The target is a bacterial protein containing DUF1854, a domain of unknown function, and the sequence used here may be just one domain of it. The binding site is a stretch of β-strands and neighbouring loops, with aromatic, aliphatic and charged side chains close together.

Target sequence: MSLYLNPQNLHIEKASDGTLRATIEGNRCGIHVEVLRAFPISSGEKDLVLRDGGGKELGILADLQGVESAQCNLLQASLANRYFLPKITKINSIFERFGSALWDVETDRGATQITTKALHEAIYEVTPTRFMLRDTEENRYEIPDLSALDEGSRQRFSGKV

The starting binder was a helical miniprotein of 71 residues: SSFPQQIVKVFANRMVEDYEEKRKKGKISSKKLEKIEKLAKETIKKAKDVKSIPEADELLDELDEKIYKLN

Structure prediction before any mutation:
């Protein structure tokens, strides 16, 4: 049974081991708490499921309104960490062979190499300048603004997409 | 490891995976797959000395040619 939580009755804190703990109305507790989107395709901070380390559902936050700022920061950090979305800042190379591609890119989370299937299946155009990339392990990467990338990056991307 | 070295590793392993699917469908023998796996491992070992994308591409072409020549 899913229970929508009153943010006034929720306390979120970070334990010394770096994990989250939740206390609900002082009488329900969860350790190793995870924050999930009820609708995983959504990029928002709505309908956030709180679950303990054993997979037990503690409840759902409709949104972050009314949540104290320090706790809001903890929830947002957990959400960001779970739904990791690196932003590509430079494309150094794309090597395509056998219906797959290997990308050498720089991101806001560091330099990385991305393996994708066929580029037309791996790349989704959100707008003419904003793109999403899905690797073979279902991780997602974003190009927030293609026009803001250096000329070499734009040429390498346009020449393949 | 460098991007050219990773190219060799990633795509040599992908070739083995594709041939393993063919073996599962009965299109090649297990003995032939074993030879392909050996060739791919040798190619990956050579990747340690690869310093450029053209060199990586050449190693993959050589692997593909060796596989084509198997009976």
């Amino acid at each position: 049974m899913s229970l929508y939580l009153n943010p006034q009755n929720l306390h979120i804190e970070k334990a010394s081991d770096g994990t989250l703990r939740a206390t609900i109305e002082g009488n329900r507790c969860g350790i190793h708490v995870e924050v999930l989107r009820a609708f995983p395709i959504s990029s928002g901070e709505k309908d956030l499921v709180l679950r303990d380390g054993g997979g037990k559902e503690l409840g759902i936050l409709a949104d972050l309104q009314g949540v104290e700022s320090a706790q809001c920061n903890l929830l947002q950090a957990s959400l960001a960490n779970r739904y990791f979305l690196p932003k590509i800042t430079k494309i150094n190379s794309i090597f395509e062979r056998f219906g797959s591609a290997l990308w050498d890119v720089e991101t806001d989370r560091g330099a990385t190499q991305i393996t994708t299937k066929a580029l037309h299946e791996a790349i989704y155009e959100v707008t003419p300048t904003r793109f999403m990339l899905r690797d073979t392990e279902e991780n997602r990467y974003e190009i927030p603004d293609l026009s803001a990338l250096d000329e070499g990056s734009r040429q390498r991307f346009s020449g393949k997409v | 490891s460098s991007f050219p070295q990773q190219i060799v590793k990633v795509f040599a392993n992908r070739m083995v995976e594709d041939y393993e699917e063919k073996r599962k469908k009965g299109k090649i023998s297990s003995k032939k797959l074993e030879k392909i796996e050996k060739l791919a491992k040798e190619t990956i070992k050579k990747a340690k000395d690869v310093k450029s994308i053209p060199e990586a591409d050449e190693l993959l072409d050589e692997l593909d040619e060796k596989i084509y020549k198997l009976n």

Its helices 1 and 3 lay against the target's strands around Phe95, Arg97, Leu102 and Gln113, reaching the loop at Phe98. Each mutant was made from the best design so far, the current lead, and compared with it. All structures and binding outcomes here are computed predictions, and none was measured experimentally.

## Ile7→Phe

Ile7→Phe, in helix 1, was predicted to diminish binding. The isoleucine had rested on the target's Phe95, and the larger ring reached target Leu102 as well. However, binder Phe3 lost touch with target Ser93 and Trp103, and binder Val10 with Leu102. The extra bulk may have displaced its neighbours.

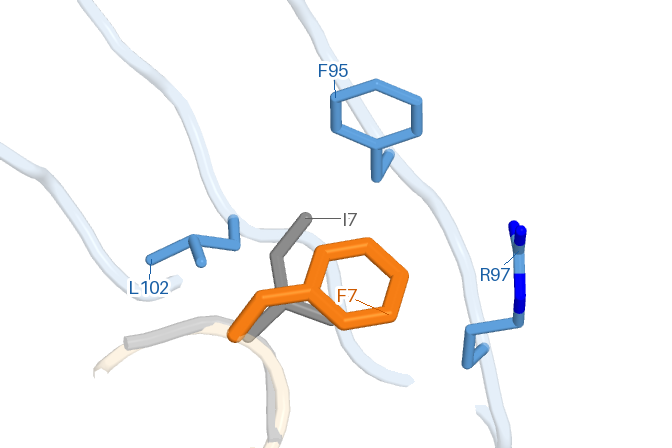
Ile7→Phe beside target Phe95, Arg97 and Leu102, with the old side chain gray, the new one orange and target residues blue. Dashes in these pictures mark polar contacts in a single prediction; a bond that most other predictions lack is treated as absent in the text.

## Phe11→Met

Predicted binding was reduced by Phe11→Met. This helix 1 ring had covered the target's Phe95, Arg97, Ser100, Ala101 and Leu102. Methionine traded Leu102 for Phe98, while binder Phe3 came away from Phe95 and other binder residues made new contacts. With gains and losses mixed, the cause was unclear, and the lead kept its phenylalanine.

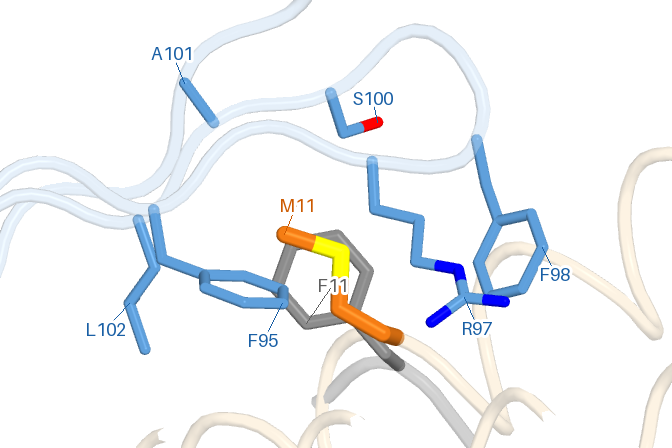
Phe11→Met among target Phe95, Arg97, Phe98 and Leu102.

## Ser2→Trp

Ser2→Trp, in the binder's N-terminal loop, was predicted to be deleterious. Both residues only grazed the target's Gln113, so the large ring found no new packing. The contacts did not explain the decline.

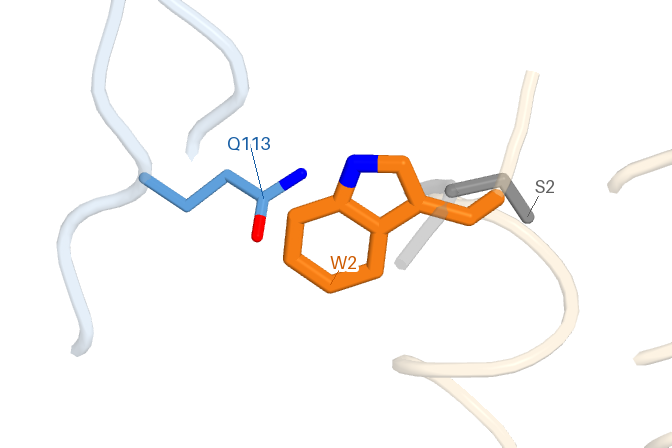
Ser2→Trp near target Gln113.

## Arg14→Ser

Arg14→Ser, in helix 1, was predicted to boost binding, and this mutant became the current lead. Arginine had hydrogen-bonded to the target's Ser100 and the backbone of Phe98, whereas serine merely brushed target Lys117. Meanwhile, binder Asp64 gained a salt bridge to target Arg97. Removing a long, positive side chain near the target's Arg97 and Lys117 may have been worth more than the lost hydrogen bonds.

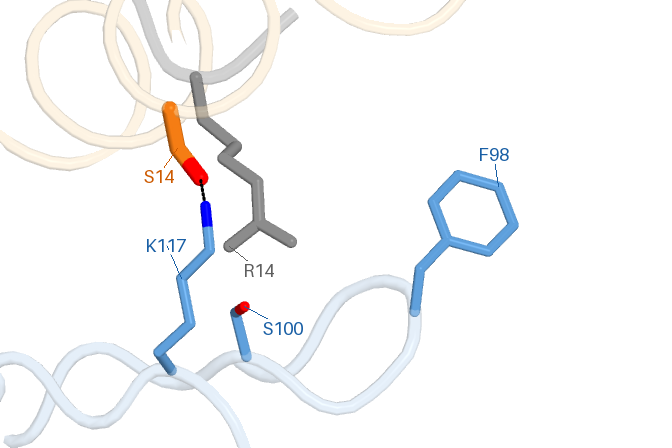
Arg14→Ser near target Phe98, Ser100 and Lys117.

## Phe11→Arg + Ser14→Lys + Leu60→Ile + Asp64→Arg

Phe11→Arg + Ser14→Lys + Leu60→Ile + Asp64→Arg was predicted to diminish binding sharply, and no reliable binding mode emerged. In the lead, binder Phe11 and Leu60 packed against target Phe95 and Arg97, and binder Asp64 paired with Arg97. Adding positive charges around that arginine plausibly caused repulsion, though no single swap could be blamed.

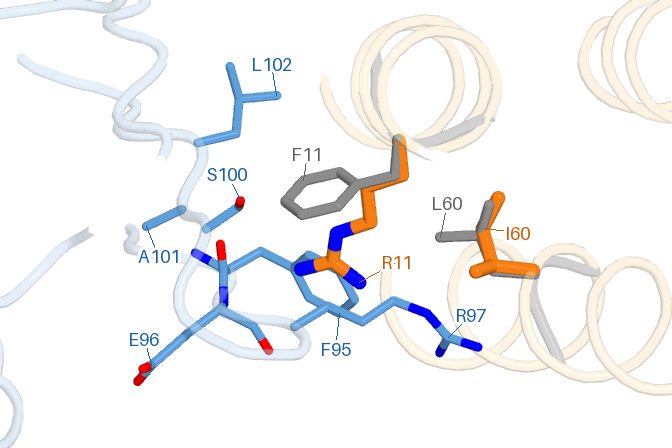
Phe11→Arg and Leu60→Ile, overlaid on the lead's pose, near target Phe95, Arg97 and Leu102.

## Ile67→Val

Ile67→Val was predicted to be neutral, and the lead stayed as it was. Neither side chain at this helix 3 position made lasting contact with the target, so trimming a methyl group probably mattered little.

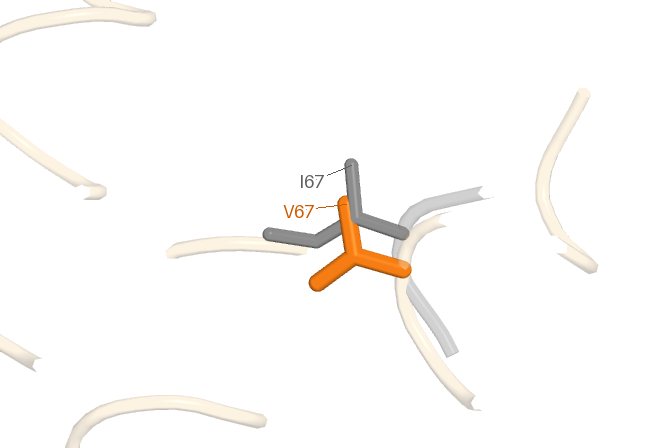
Ile67→Val, with no target residue close enough to be drawn.

## Asp18→Tyr

With Asp18→Tyr, predicted binding was reduced. In the current lead, this helix 1 aspartate formed a salt bridge with the target's Lys117. The uncharged tyrosine found no stable partner, and the bridge from binder Asp64 to target Arg97 also disappeared. Acidic side chains seemed to suit this basic edge of the site.

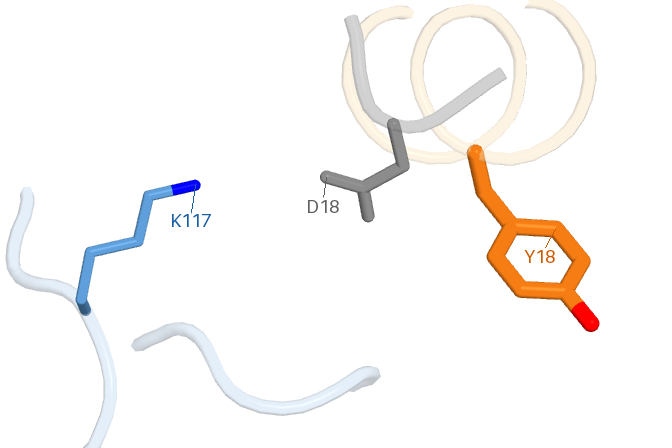
Asp18→Tyr near target Lys117.

## Phe3→Thr + Gln6→Ser + Phe11→Arg + Ser14→Tyr

Phe3→Thr + Gln6→Ser + Phe11→Arg + Ser14→Tyr, all in helix 1, was predicted to be strongly deleterious. The mutant could not be placed on the target with confidence. Binder Phe3 and Phe11 had flanked target Phe95, and binder Gln6 had leaned on target Gln113. Replacing both rings with polar groups likely removed much of the hydrophobic interface, although the swaps' separate effects were unresolved.

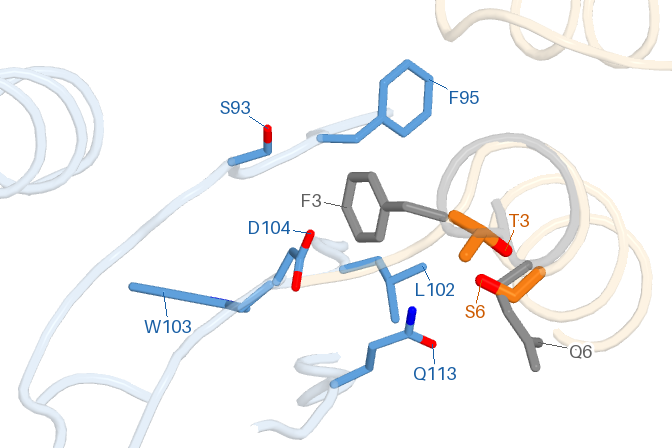
Phe3→Thr and Gln6→Ser, overlaid on the lead's pose, near target Phe95, Leu102, Trp103 and Gln113.

## Phe3→Leu

Predicted binding was greatly reduced by Phe3→Leu, which left no dependable pose. The phenylalanine had spread across the target's Ser93, Phe95, Leu102, Trp103, Asp104 and Gln113. Leucine is also hydrophobic, but smaller and branched, which suggested that this strand surface needed a broad, flat ring.

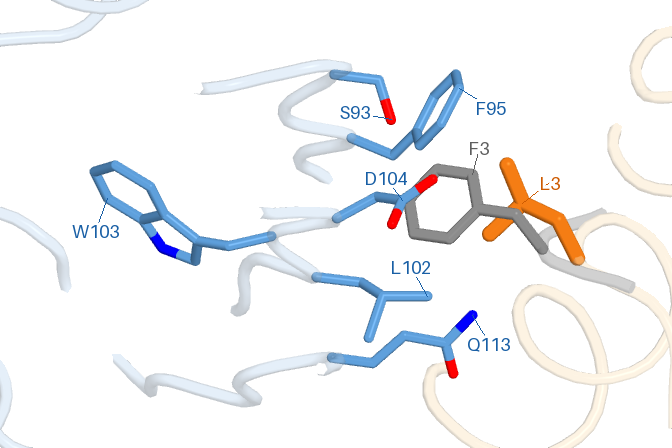
Phe3→Leu against target Ser93, Phe95, Leu102, Trp103, Asp104 and Gln113.

## Phe11→Asp

Phe11→Asp was predicted to diminish binding severely, with no well-defined complex. Although aspartate might seem a natural partner for the target's Arg97, the ring it replaced had also covered target Phe95 and Ala101. A short, charged group probably could not fill that space and would be costly to shield from water.

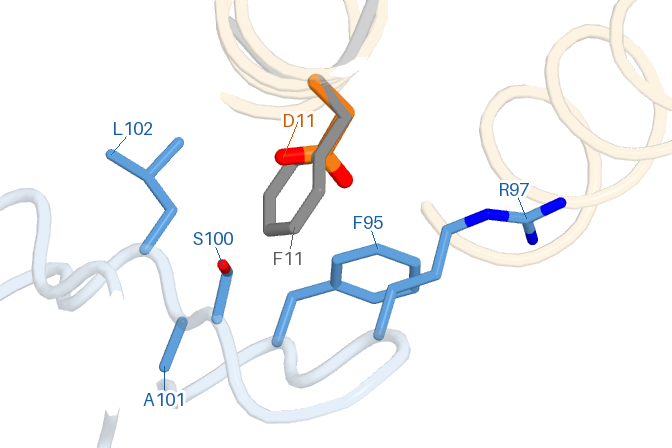
Phe11→Asp, overlaid on the lead's pose, near target Phe95, Arg97, Ala101 and Leu102.

## Asp61→Ser

Asp61→Ser, in helix 3, was predicted to be deleterious. Its salt bridge to the target's Arg97 became a hydrogen bond, and binder Asp64 lost its own bridge to that arginine. Binder Met15 gained packing on target Phe98, but this apparently did not make up for the lost charge pairing.

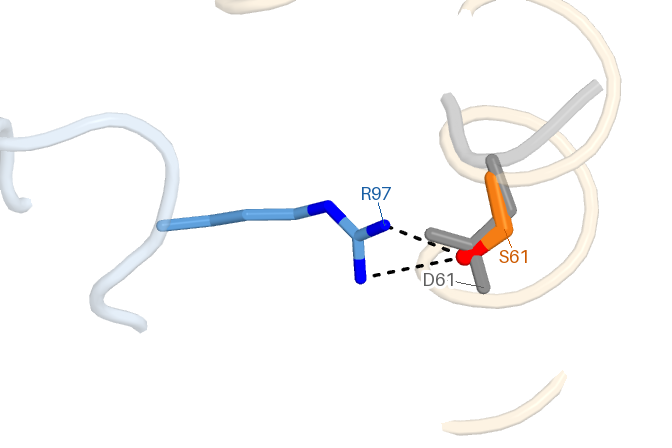
Asp61→Ser beside target Arg97.

## Phe3→Ile + Gln6→Tyr + Phe11→Met + Asp57→Met

For Phe3→Ile + Gln6→Tyr + Phe11→Met + Asp57→Met, predicted binding was heavily reduced and the binder's placement was uncertain. The swaps removed both of the binder's rings at target Phe95, along with the helix 3 salt bridge from Asp57 to target Arg97. Given the earlier leucine result, losing binder Phe3 might have been enough, but this mutant did not isolate it.

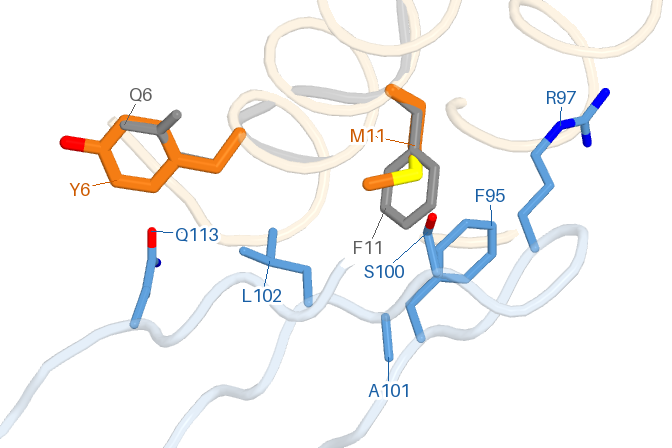
Phe11→Met and Gln6→Tyr, overlaid on the lead's pose, near target Phe95, Arg97, Leu102 and Gln113.

## Ser2→Asn + Gln6→Asn + Phe11→Met + Asn13→Lys

Ser2→Asn + Gln6→Asn + Phe11→Met + Asn13→Lys was predicted to be beneficial, and all four swaps were carried into the current lead. Binder Asn2 and Asn6 both hydrogen-bonded to target Gln113, where Ser2 had made no steady contact and Gln6 had only packed. Binder Met11 kept the phenylalanine's contacts and added target Phe98 and Leu102. Position 13 stayed clear of the target.

Elsewhere, binder Ser14 formed hydrogen bonds to target Ser100 and the Phe98 backbone, and binder Met15 packed on Phe98, while binder Asp64 lost its bridge to Arg97. No one swap could take the credit. Since Phe11→Met alone had been predicted to diminish binding in the starting design, its effect may have depended on its neighbours.

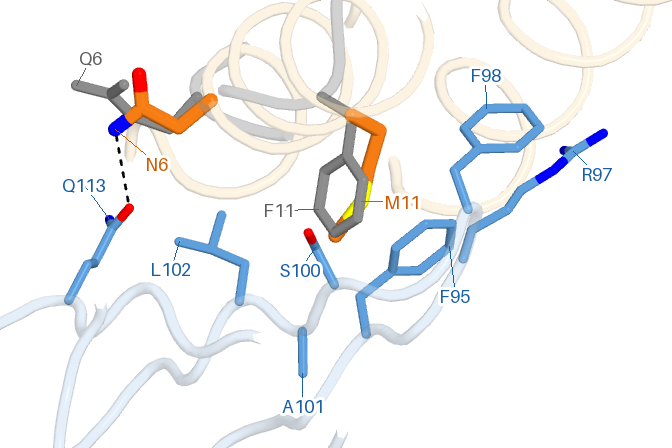
Phe11→Met and Gln6→Asn near target Phe95, Arg97, Phe98, Leu102 and Gln113.

## Phe3→Asp

Phe3→Asp was predicted to be highly deleterious, and no convincing pose remained. It removed the ring lying across the target's Phe95, Leu102 and Trp103, and introduced a negative charge near target Asp104. Lost packing was the likeliest cause, since even leucine had not sufficed here.

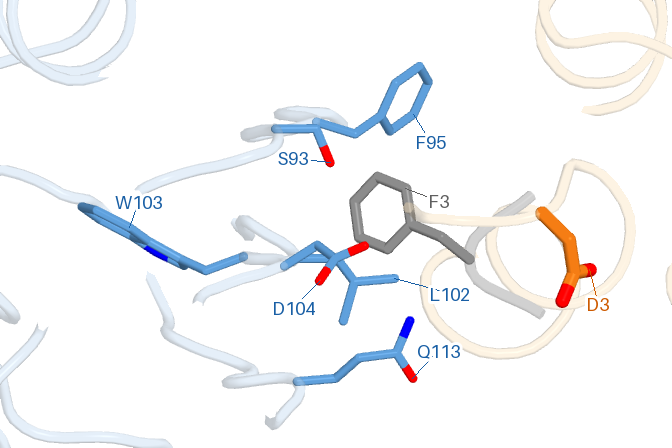
Phe3→Asp near target Phe95, Leu102, Trp103 and Asp104.

## Glu17→Leu

Glu17→Leu was predicted to diminish binding. In the current lead, this helix 1 glutamate formed a salt bridge with the target's Lys117, and leucine made no lasting contact in its place. As at binder position 18, a hydrophobic group appeared a poor substitute for an acid.

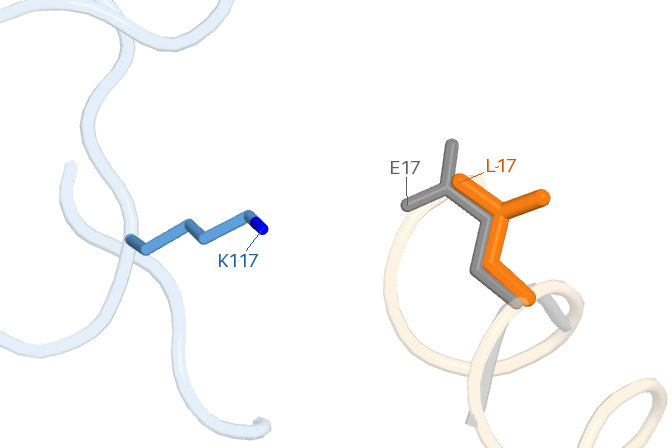
Glu17→Leu near target Lys117.

## Ile7→Ala

Predicted binding was reduced with Ile7→Ala. Alanine still touched the target's Phe95, but binder Val10 left target Leu102, and binder Asp57 lost a backbone hydrogen bond with target Arg97. Binder Asp64 newly touched target Phe98. With both a larger and a smaller residue faring worse, isoleucine's intermediate size seemed to keep the surrounding contacts aligned.

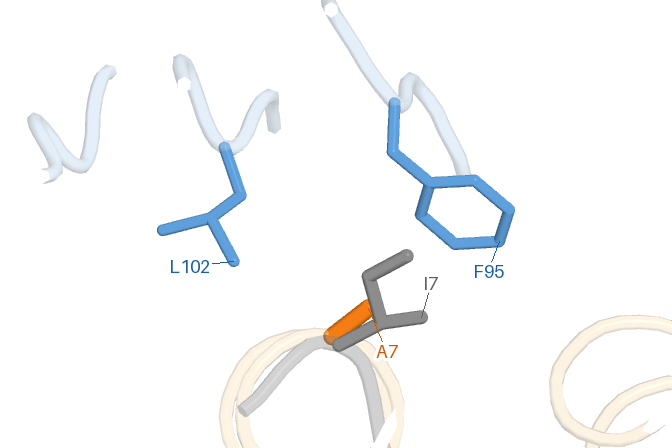
Ile7→Ala beside target Phe95 and Leu102.

## Met15→Leu

Met15→Leu, in helix 1, was predicted to boost binding, and the mutant became the current lead. Both side chains packed against the target's Phe98, so the contacts alone did not account for the gain. Leucine is less flexible and favors helices, which may have steadied the same interaction.

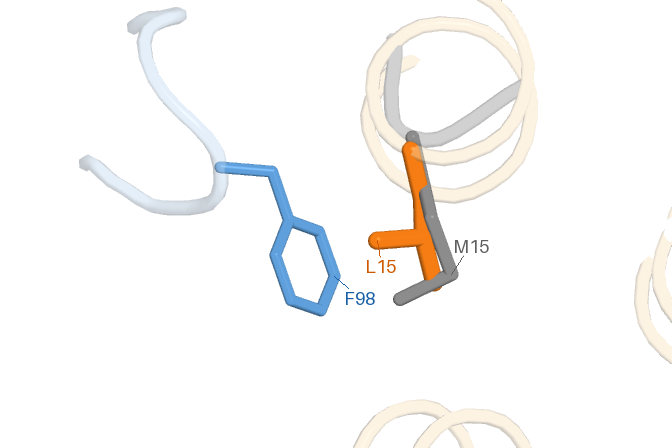
Met15→Leu against target Phe98.

## What the target wants from a binder

The best design carried Ser2→Asn + Gln6→Asn + Phe11→Met + Asn13→Lys + Arg14→Ser + Met15→Leu. Its predicted binding was greatly improved over the start, and its interface was modelled with confidence.

Final sequence: SNFPQNIVKVMAKSLVEDYEEKRKKGKISSKKLEKIEKLAKETIKKAKDVKSIPEADELLDELDEKIYKLN

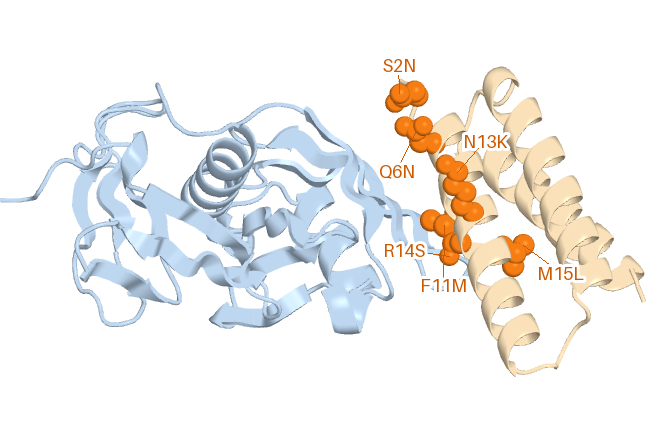
The whole final complex, with the target pale blue, the binder pale orange and side chains that differ from the start as orange spheres.

The predictions favored a hydrophobic centre over the target's Phe95, Leu102 and Phe98. On the binder, that meant phenylalanine at position 3, medium-sized isoleucine at 7, methionine or phenylalanine at 11 depending on context, and leucine at 15, with Ile53 and Leu60 packing from helix 3.

Around that centre, they favored acids facing the target's basic residues: binder Asp57 and Asp61 at Arg97, and binder Glu17 and Asp18 toward Lys117. Serine was preferred to arginine at binder position 14, beside the target's Phe98 loop. Asparagines at binder positions 2 and 6 paired with target Gln113, though they were tested only in combination.

The changes to avoid, by these predictions, were losing the ring at binder position 3, placing a charge at 11, enlarging or shrinking 7, neutralizing the acids at 17, 18 or 61, and crowding positive charge around the target's Arg97.